# Fitting a minibinder to an NlpC/P60 domain

The target was an NlpC/P60 domain-containing protein from Gammaproteobacteria. Its binding site lay mostly along strands, bordered by loops and helical segments, and mixed nonpolar side chains with histidines and charged groups.

Target sequence: MNTVPKHTQEHILALARRCLLTPFRHQGRQIGIGLDCAGVAFYILDQLGLPYTDLTGYPRTPYKGMLKAAMDAQPSLRPVATPEPGDILLMRITRAPQHVAIYSGLIDGHPHIIHSYSTVEKVVEHVIDADWRARIIQAYRITP

Starting minibinder, 83 residues: SGREEFFRHLGLMARVLMPGLKAERRELERRLRALAGKPTAAIRAEAERFFDEQAAKSSDPARWRLRKRSLLENIFVAGRYFQ

Backbone model:
């Protein structure tokens, strides 16, 4: 039984969309001022009143396995096989770096993500094509 | 300025949506910046025309429609945020 109620998914995505256009900032945790990829996920968990262990001291490009280990250790996250809207996606970007995005579901039948992405200098939502989908390493469900 | 940040954001989004399509990104940017003194709605309408033109001459019009949808939404969000 891995399906989250629809209203919870909608709430998670509303929180994620509050982050849109917040500047990217390494280890940023302040909506409107600066968020990095993990910062979006932690903002959502914080606003839901759910426990989480924040990351400290990580480099701008997390080294091998660092972000996955942190996600696996989170008290309010559970790994799932199939992404659903509101899930947190651990992704591979470039050679080794790990990245986090929020799966925002299907918009007009096409999958989208919300993420703080340094390449675009901000939190953004955009469609993901086959190349982006291939970068997904693991989906995590927020468990209230 | 807010208008300059708006156009910078759209340029960065175009790089994500249209990797390797440098000529097309330059033309989109040129067309949208020519409307810098106009309301966001006019800029959005011009972007829509650009993507419809690209779809009409493409062997993969569905991919151009996906790019259009994402860029038009980003114009809306950024127009509110930076103005």

All structures and binding effects described here were computed, and none was measured.

Binder helix 1 lay against the target's Val120, Glu121, Lys122 and His126, while helix 4 ran from the target's Asp129 and His110, past Val127 and Glu125, to Leu21. In each trial a script changed the best design so far, here called the reference.

## Polar contacts along the target strand

Trial 1 changed binder histidine 9 to glutamate, and the predicted verdict was a badly impaired binder. His9, in helix 1, had rested against the target's Lys122. The variant could not be placed reliably, so there were no new contacts to inspect. Glutamate might seem a natural partner for lysine, but the target's neighboring Glu121 may have repelled it.

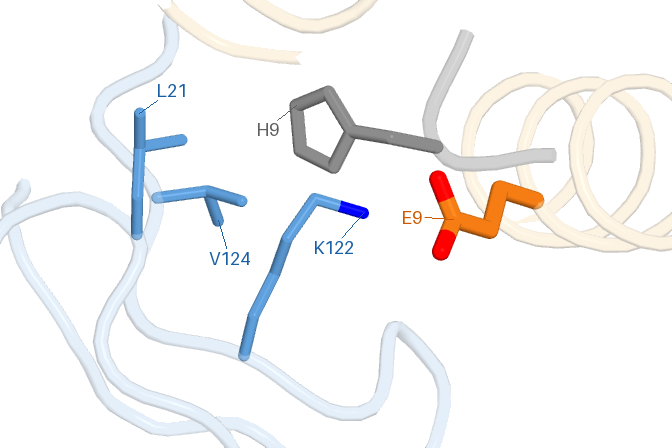
Binder histidine 9 (old side chain, gray) to glutamate (new, orange), with target Leu21, Lys122 and Val124 in blue. These views use one predicted model apiece and draw its polar contacts as dashes; the discussion ignores those that don't recur across predictions.

Trial 2 concerned binder serine 70 to glutamine, which greatly worsened modelled binding. From helix 4, Ser70 had touched the target's His126 and hydrogen-bonded to the backbone of its Val127. Again no dependable pose emerged. A serine reaches backbone only at close range, so there was probably too little room for glutamine.

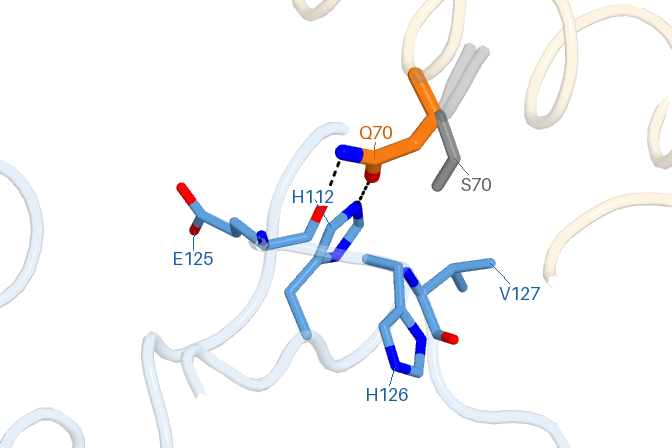
Binder serine 70 to glutamine, with target His112, Glu125, His126 and Val127.

Carrying binder glutamate 73 to glutamine, the computed complex of trial 3 appeared more stable than the reference. Glu73, in helix 4, had made no lasting contact, whereas Gln73 lay against the target's Glu125 and hydrogen-bonded to it. Binder Phe82 also gained contact with target Leu21. The neutral amide plausibly replaced repulsion between acids with a useful hydrogen bond. This variant became the reference.

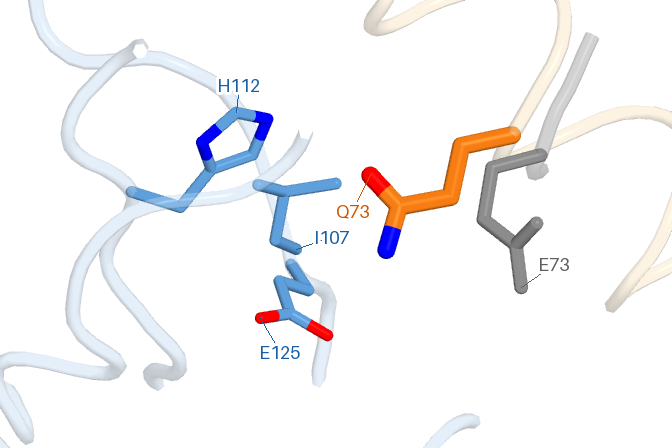
Binder glutamate 73 to glutamine, with target Ile107, His112 and Glu125.

## Helix 4 and the flanking target loops

Applied to that reference in trial 4, binder arginine 69 to lysine was predicted to disfavor binding. Arg69 had formed a salt bridge with the target's Asp108 and a hydrogen bond with its His110. Lysine still touched both residues but made neither polar link. Keeping the charge was apparently insufficient when the guanidinium's interactions were lost and no new packing replaced them.

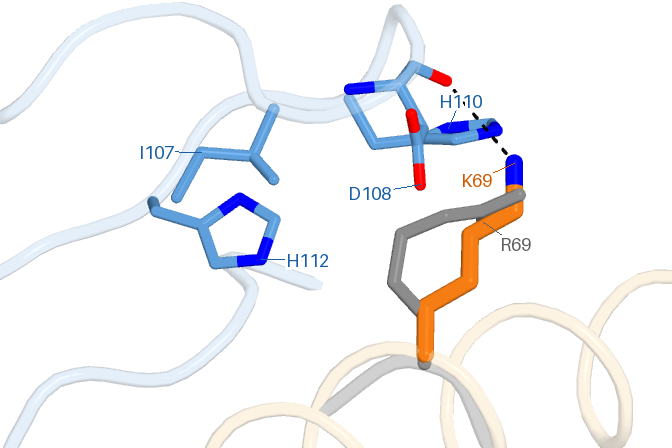
Binder arginine 69 to lysine, with target Ile107, Asp108, His110 and His112.

In trial 5, with binder valine 77 changed to methionine, the modelled interaction was weakened. Val77 had nestled against the target's loop residues Leu20 and Leu21. Methionine kept only Leu20, and binder Phe82 lost Leu21 as well. This nonpolar patch seemed to suit a compact, branched side chain better than a long, flexible one.

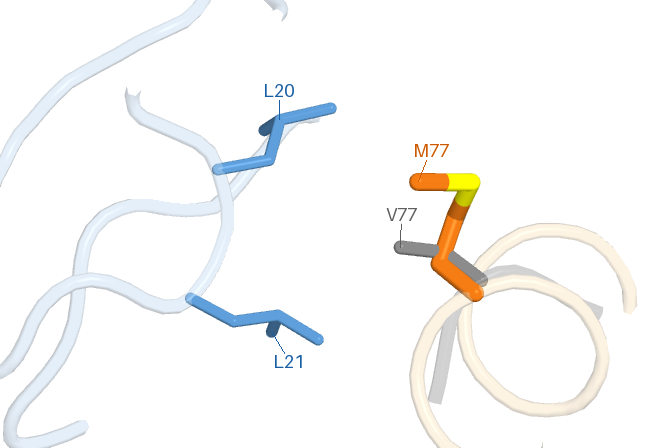
Binder valine 77 to methionine, with target Leu20 and Leu21.

Trial 6 paired binder serine 70 to alanine with alanine 78 to leucine, and the computed verdict was a much poorer binder. Ala70 still met the target's His126 but lost both packing and hydrogen bond at Val127. Ala78 had grazed target Leu21, and leucine found no consistent partner. The binder shifted, its Arg69 losing the salt bridge to target Asp108 and its Glu5 approaching the like-charged target Glu121. This trial alone could not divide the blame between the changes.

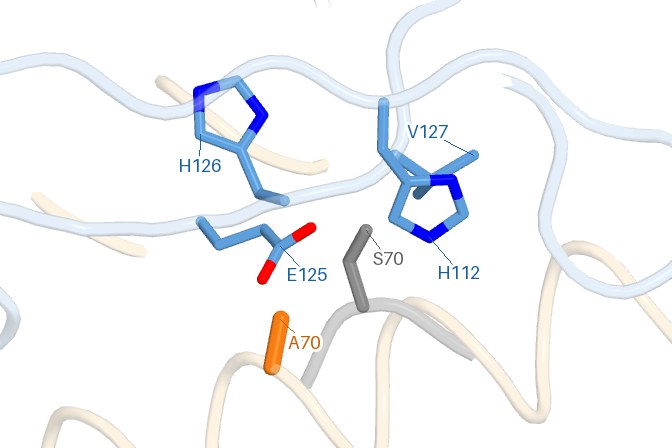
Binder serine 70 to alanine, with target His112, Glu125, His126 and Val127.

Trial 7 concerned binder valine 77 to alanine, which sharply worsened predicted binding. Alanine no longer held the target's Leu20 or Leu21, and binder Tyr81 also slipped off Leu21. Binder Gln73 lost its hydrogen bond to target Glu125, and new hydrogen bonds elsewhere did not make up the difference. Taken with the methionine result, this suggested a narrow preference for size and shape.

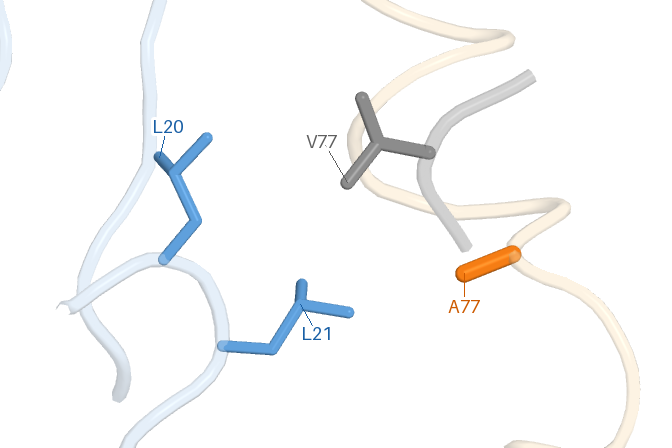
Binder valine 77 to alanine, with target Leu20 and Leu21.

Carrying binder glutamine 73 to arginine and asparagine 74 to glutamine, the modelled complex of trial 8 appeared about as stable as the reference. Arg73 exchanged the hydrogen bond with target Glu125 for a salt bridge and reached target Ile107, while Gln74 kept asparagine's bond to the Glu125 backbone. However, binder Arg69 lost its salt bridge and Ser70 its backbone hydrogen bond. Gains and losses may have cancelled, and the reference stayed as it was.

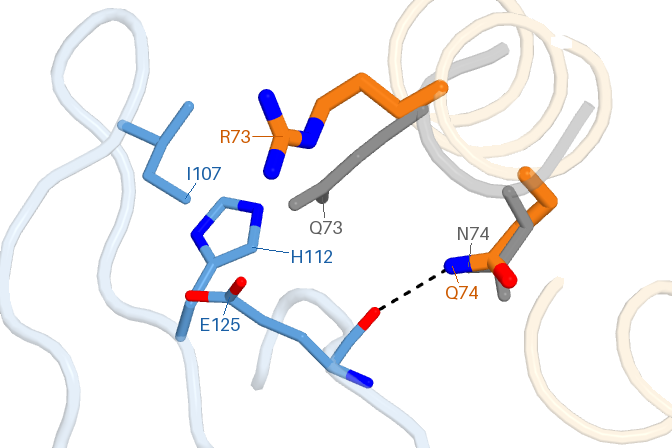
Binder glutamine 73 to arginine and asparagine 74 to glutamine, with target Ile107, His112 and Glu125.

## The rim at helix 1

Applied to the reference in trial 9, binder glutamate 5 to tryptophan strongly disfavored computed binding. Glu5 had had no regular partner on the target. The indole settled on the target's Leu21 and Lys122, while binder Val77 lost its contact with Leu21. The bulky ring probably competed for a surface that the binder's C-terminal end already covered.

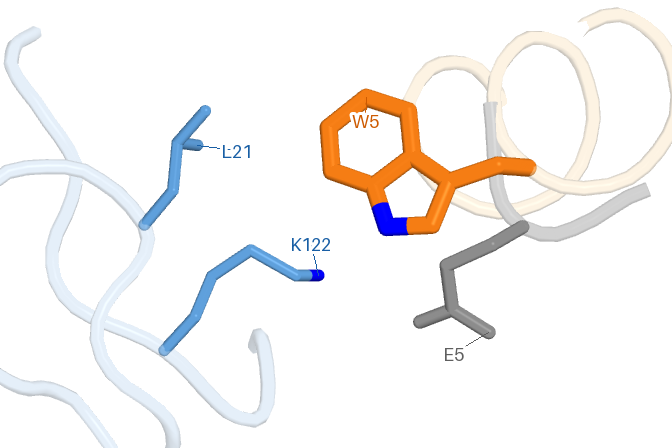
Binder glutamate 5 to tryptophan, with target Leu21 and Lys122.

## Around the target's His110 and Val127

In trial 10, with binder serine 70 changed to alanine on its own, the predicted interaction was greatly weakened. Without the hydroxyl, the hydrogen bond to the target's Val127 backbone vanished. Alanine merely brushed Val127 and left target His126, and binder Val16 came away from target Trp132. Since both a smaller and a larger residue had fared badly, the position seemed to need a side chain at once short and able to hydrogen-bond.

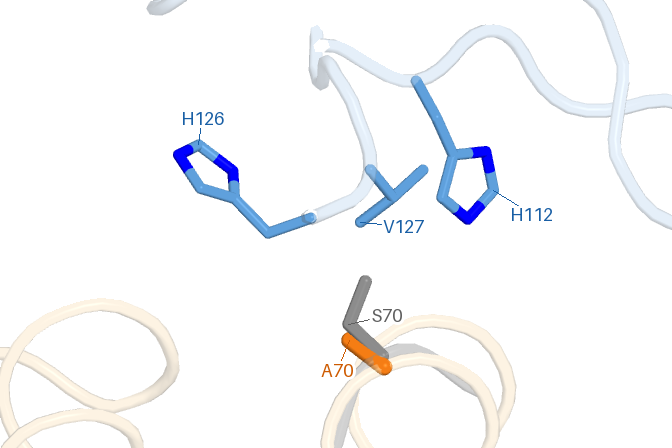
Binder serine 70 to alanine, with target His112, His126 and Val127.

Trial 11 changed binder leucine 66 to methionine, and the predicted verdict was an improved binder. Leu66, in helix 4, had covered the target's His110 and Val127. Methionine retained both and extended to Asp129, presumably because its unbranched chain could follow the surface farther. Met66 joined Gln73 in the reference.

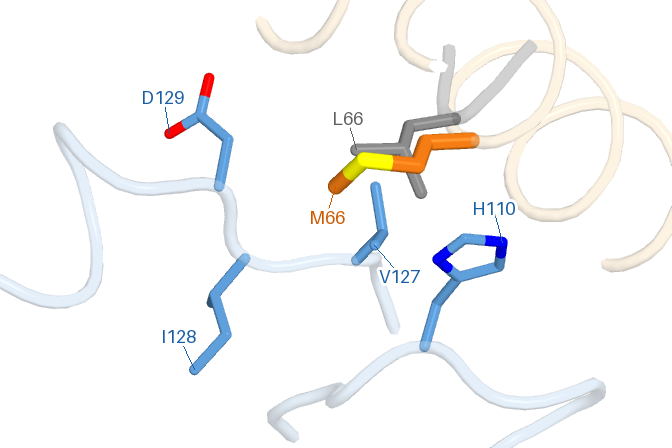
Binder leucine 66 to methionine, with target His110, Val127, Ile128 and Asp129.

Trial 12 combined binder leucine 17 to asparagine with methionine 66 to phenylalanine, which made modelled binding far worse. Leu17 had only skimmed the target's His126 and Val127, while Met66 had spanned its His110, Val127 and Asp129. The variant gave no trustworthy pose, so contacts could not explain the result. A rigid ring at 66, a polar amide at 17, or both may have been responsible.

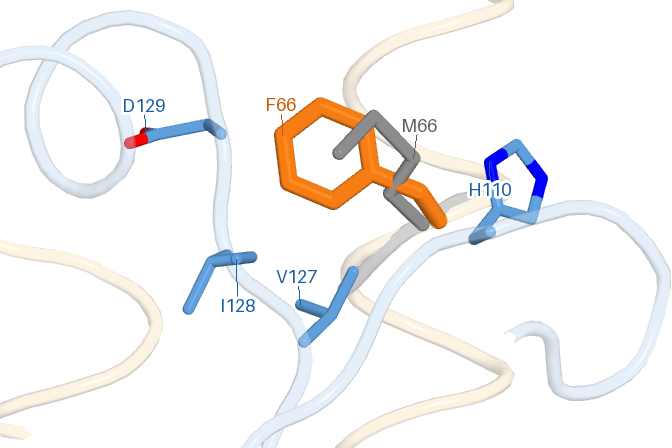
Binder methionine 66 to phenylalanine, laid onto the earlier design's pose, with target His110, Val127, Ile128 and Asp129.

Carrying binder leucine 17 to methionine, the computed complex of trial 13 appeared less stable than the reference. Methionine kept the glancing contact with target His126 but lost that with Val127, and binder Met66 no longer reached target Asp129. Despite its marginal contacts, Leu17 may have helped to position the side chains around it.

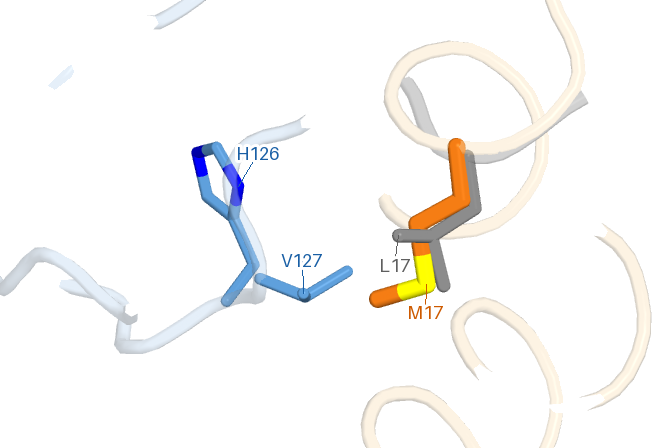
Binder leucine 17 to methionine, with target His126 and Val127.

Applied together in trial 14, binder arginine 63 to lysine and methionine 66 to serine were roughly neutral for predicted binding. Arg63, in helix 4, had formed salt bridges with the target's Asp129 and Asp131, whereas lysine scarcely reached Asp129. Ser66 kept target His110 but gave up Val127 and Asp129. The contacts did not explain why these losses cost so little, and neither change was kept.

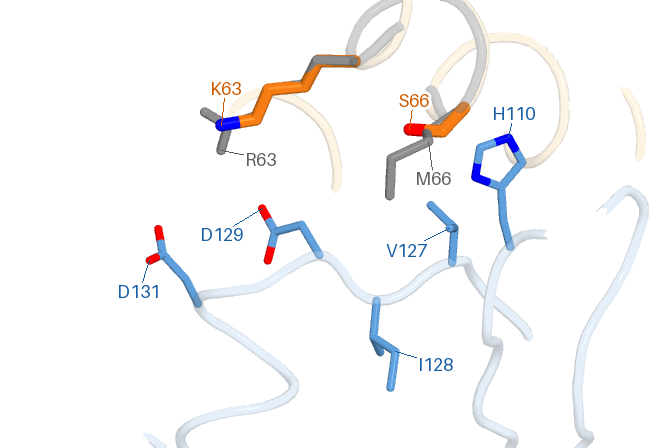
Binder methionine 66 to serine and arginine 63 to lysine, with target His110, Val127, Asp129 and Asp131.

In trial 15, with binder arginine 69 changed to methionine and asparagine 74 to glutamine, the modelled interaction was strengthened. Met69 gave up the salt bridge but stayed against the target's Asp108 and spread over its His110, His112 and Val127. Gln74 preserved the hydrogen bond to the target's Glu125 backbone. Broader packing, which lysine had not supplied, may have outweighed the lost charge pair, although neither change was tested alone. Both entered the reference.

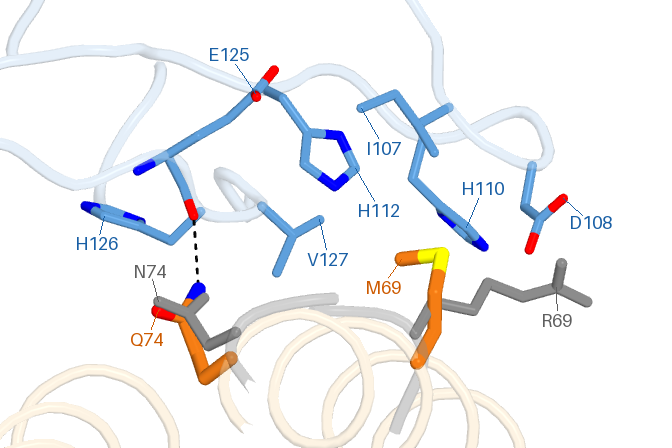
Binder arginine 69 to methionine and asparagine 74 to glutamine, with target Asp108, His110, His112, Glu125 and Val127.

Trial 16 changed binder leucine 17 to tyrosine, and the computed verdict was a severely impaired binder. Where leucine had just brushed the target's Val127, tyrosine pressed on His126 and Val127, hydrogen-bonding to the former and to the backbone of the latter. Elsewhere, binder His9, Val16 and Met69 lost their contacts with target Lys122, His126 and Asp108, respectively. The large ring seemed to win its own contacts at the expense of the wider fit.

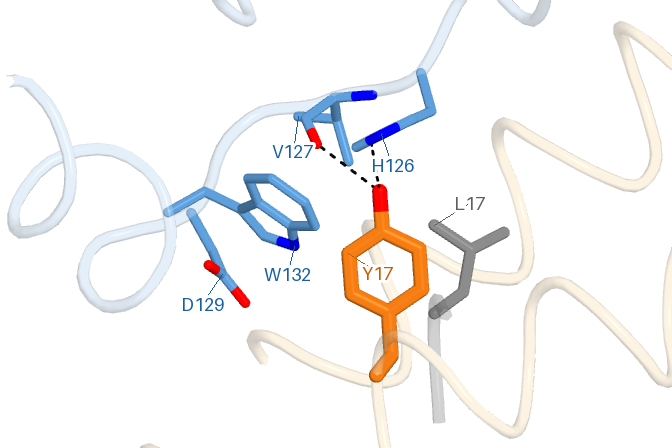
Binder leucine 17 to tyrosine, with target His126, Val127, Asp129 and Trp132.

## The interface as a whole

The best design came from trial 15 and was predicted to be far better than the start. It carried leucine 66 to methionine, arginine 69 to methionine, glutamate 73 to glutamine and asparagine 74 to glutamine, all in helix 4.

Final sequence: SGREEFFRHLGLMARVLMPGLKAERRELERRLRALAGKPTAAIRAEAERFFDEQAAKSSDPARWRMRKMSLLQQIFVAGRYFQ

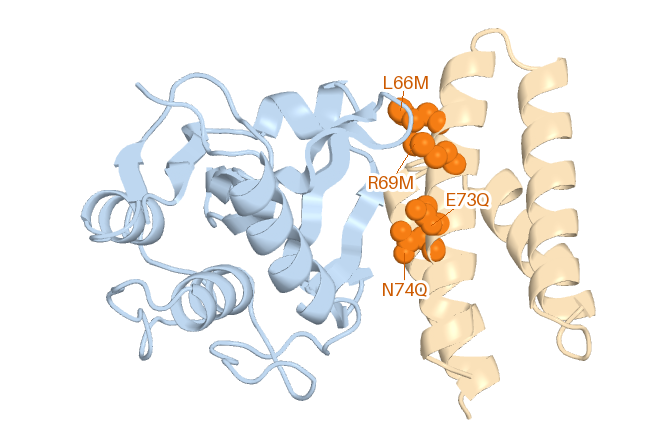
The final complex, with the target pale blue, the binder pale orange and the side chains that differ from the start as orange spheres.

The predictions favored a binder that held helix 4 close to the target's backbone, with a small hydroxyl at binder position 70 bonding to target Val127 and an amide at 74 bonding to target Glu125. Around these they favored nonpolar side chains of the appropriate shape: flexible methionines at binder positions 66 and 69 over the target's His110 and Val127, and a compact valine at 77 against its Leu21, alongside binder Tyr81 and Phe82. The case for the methionines was less firm, since Ser66 was tolerated in one pairing and Met69 was never isolated. Glutamine was preferred to glutamate at 73, though its bond to target Glu125 was not among the final contacts.

In helix 1, the predictions favored keeping His9 against target Lys122. Binder Arg8 paired with target Glu121, and binder Leu12, Met13 and Val16 covered the target's Val120, Val124, His126 and Trp132, but these positions were never varied. The changes to avoid, as modelled, were glutamate at binder position 9, large aromatic rings at 5 or 17, methionine at 17, lysine at 69, and longer or shorter side chains at 70 or 77. New contacts were predicted to help when the surrounding interface stayed intact.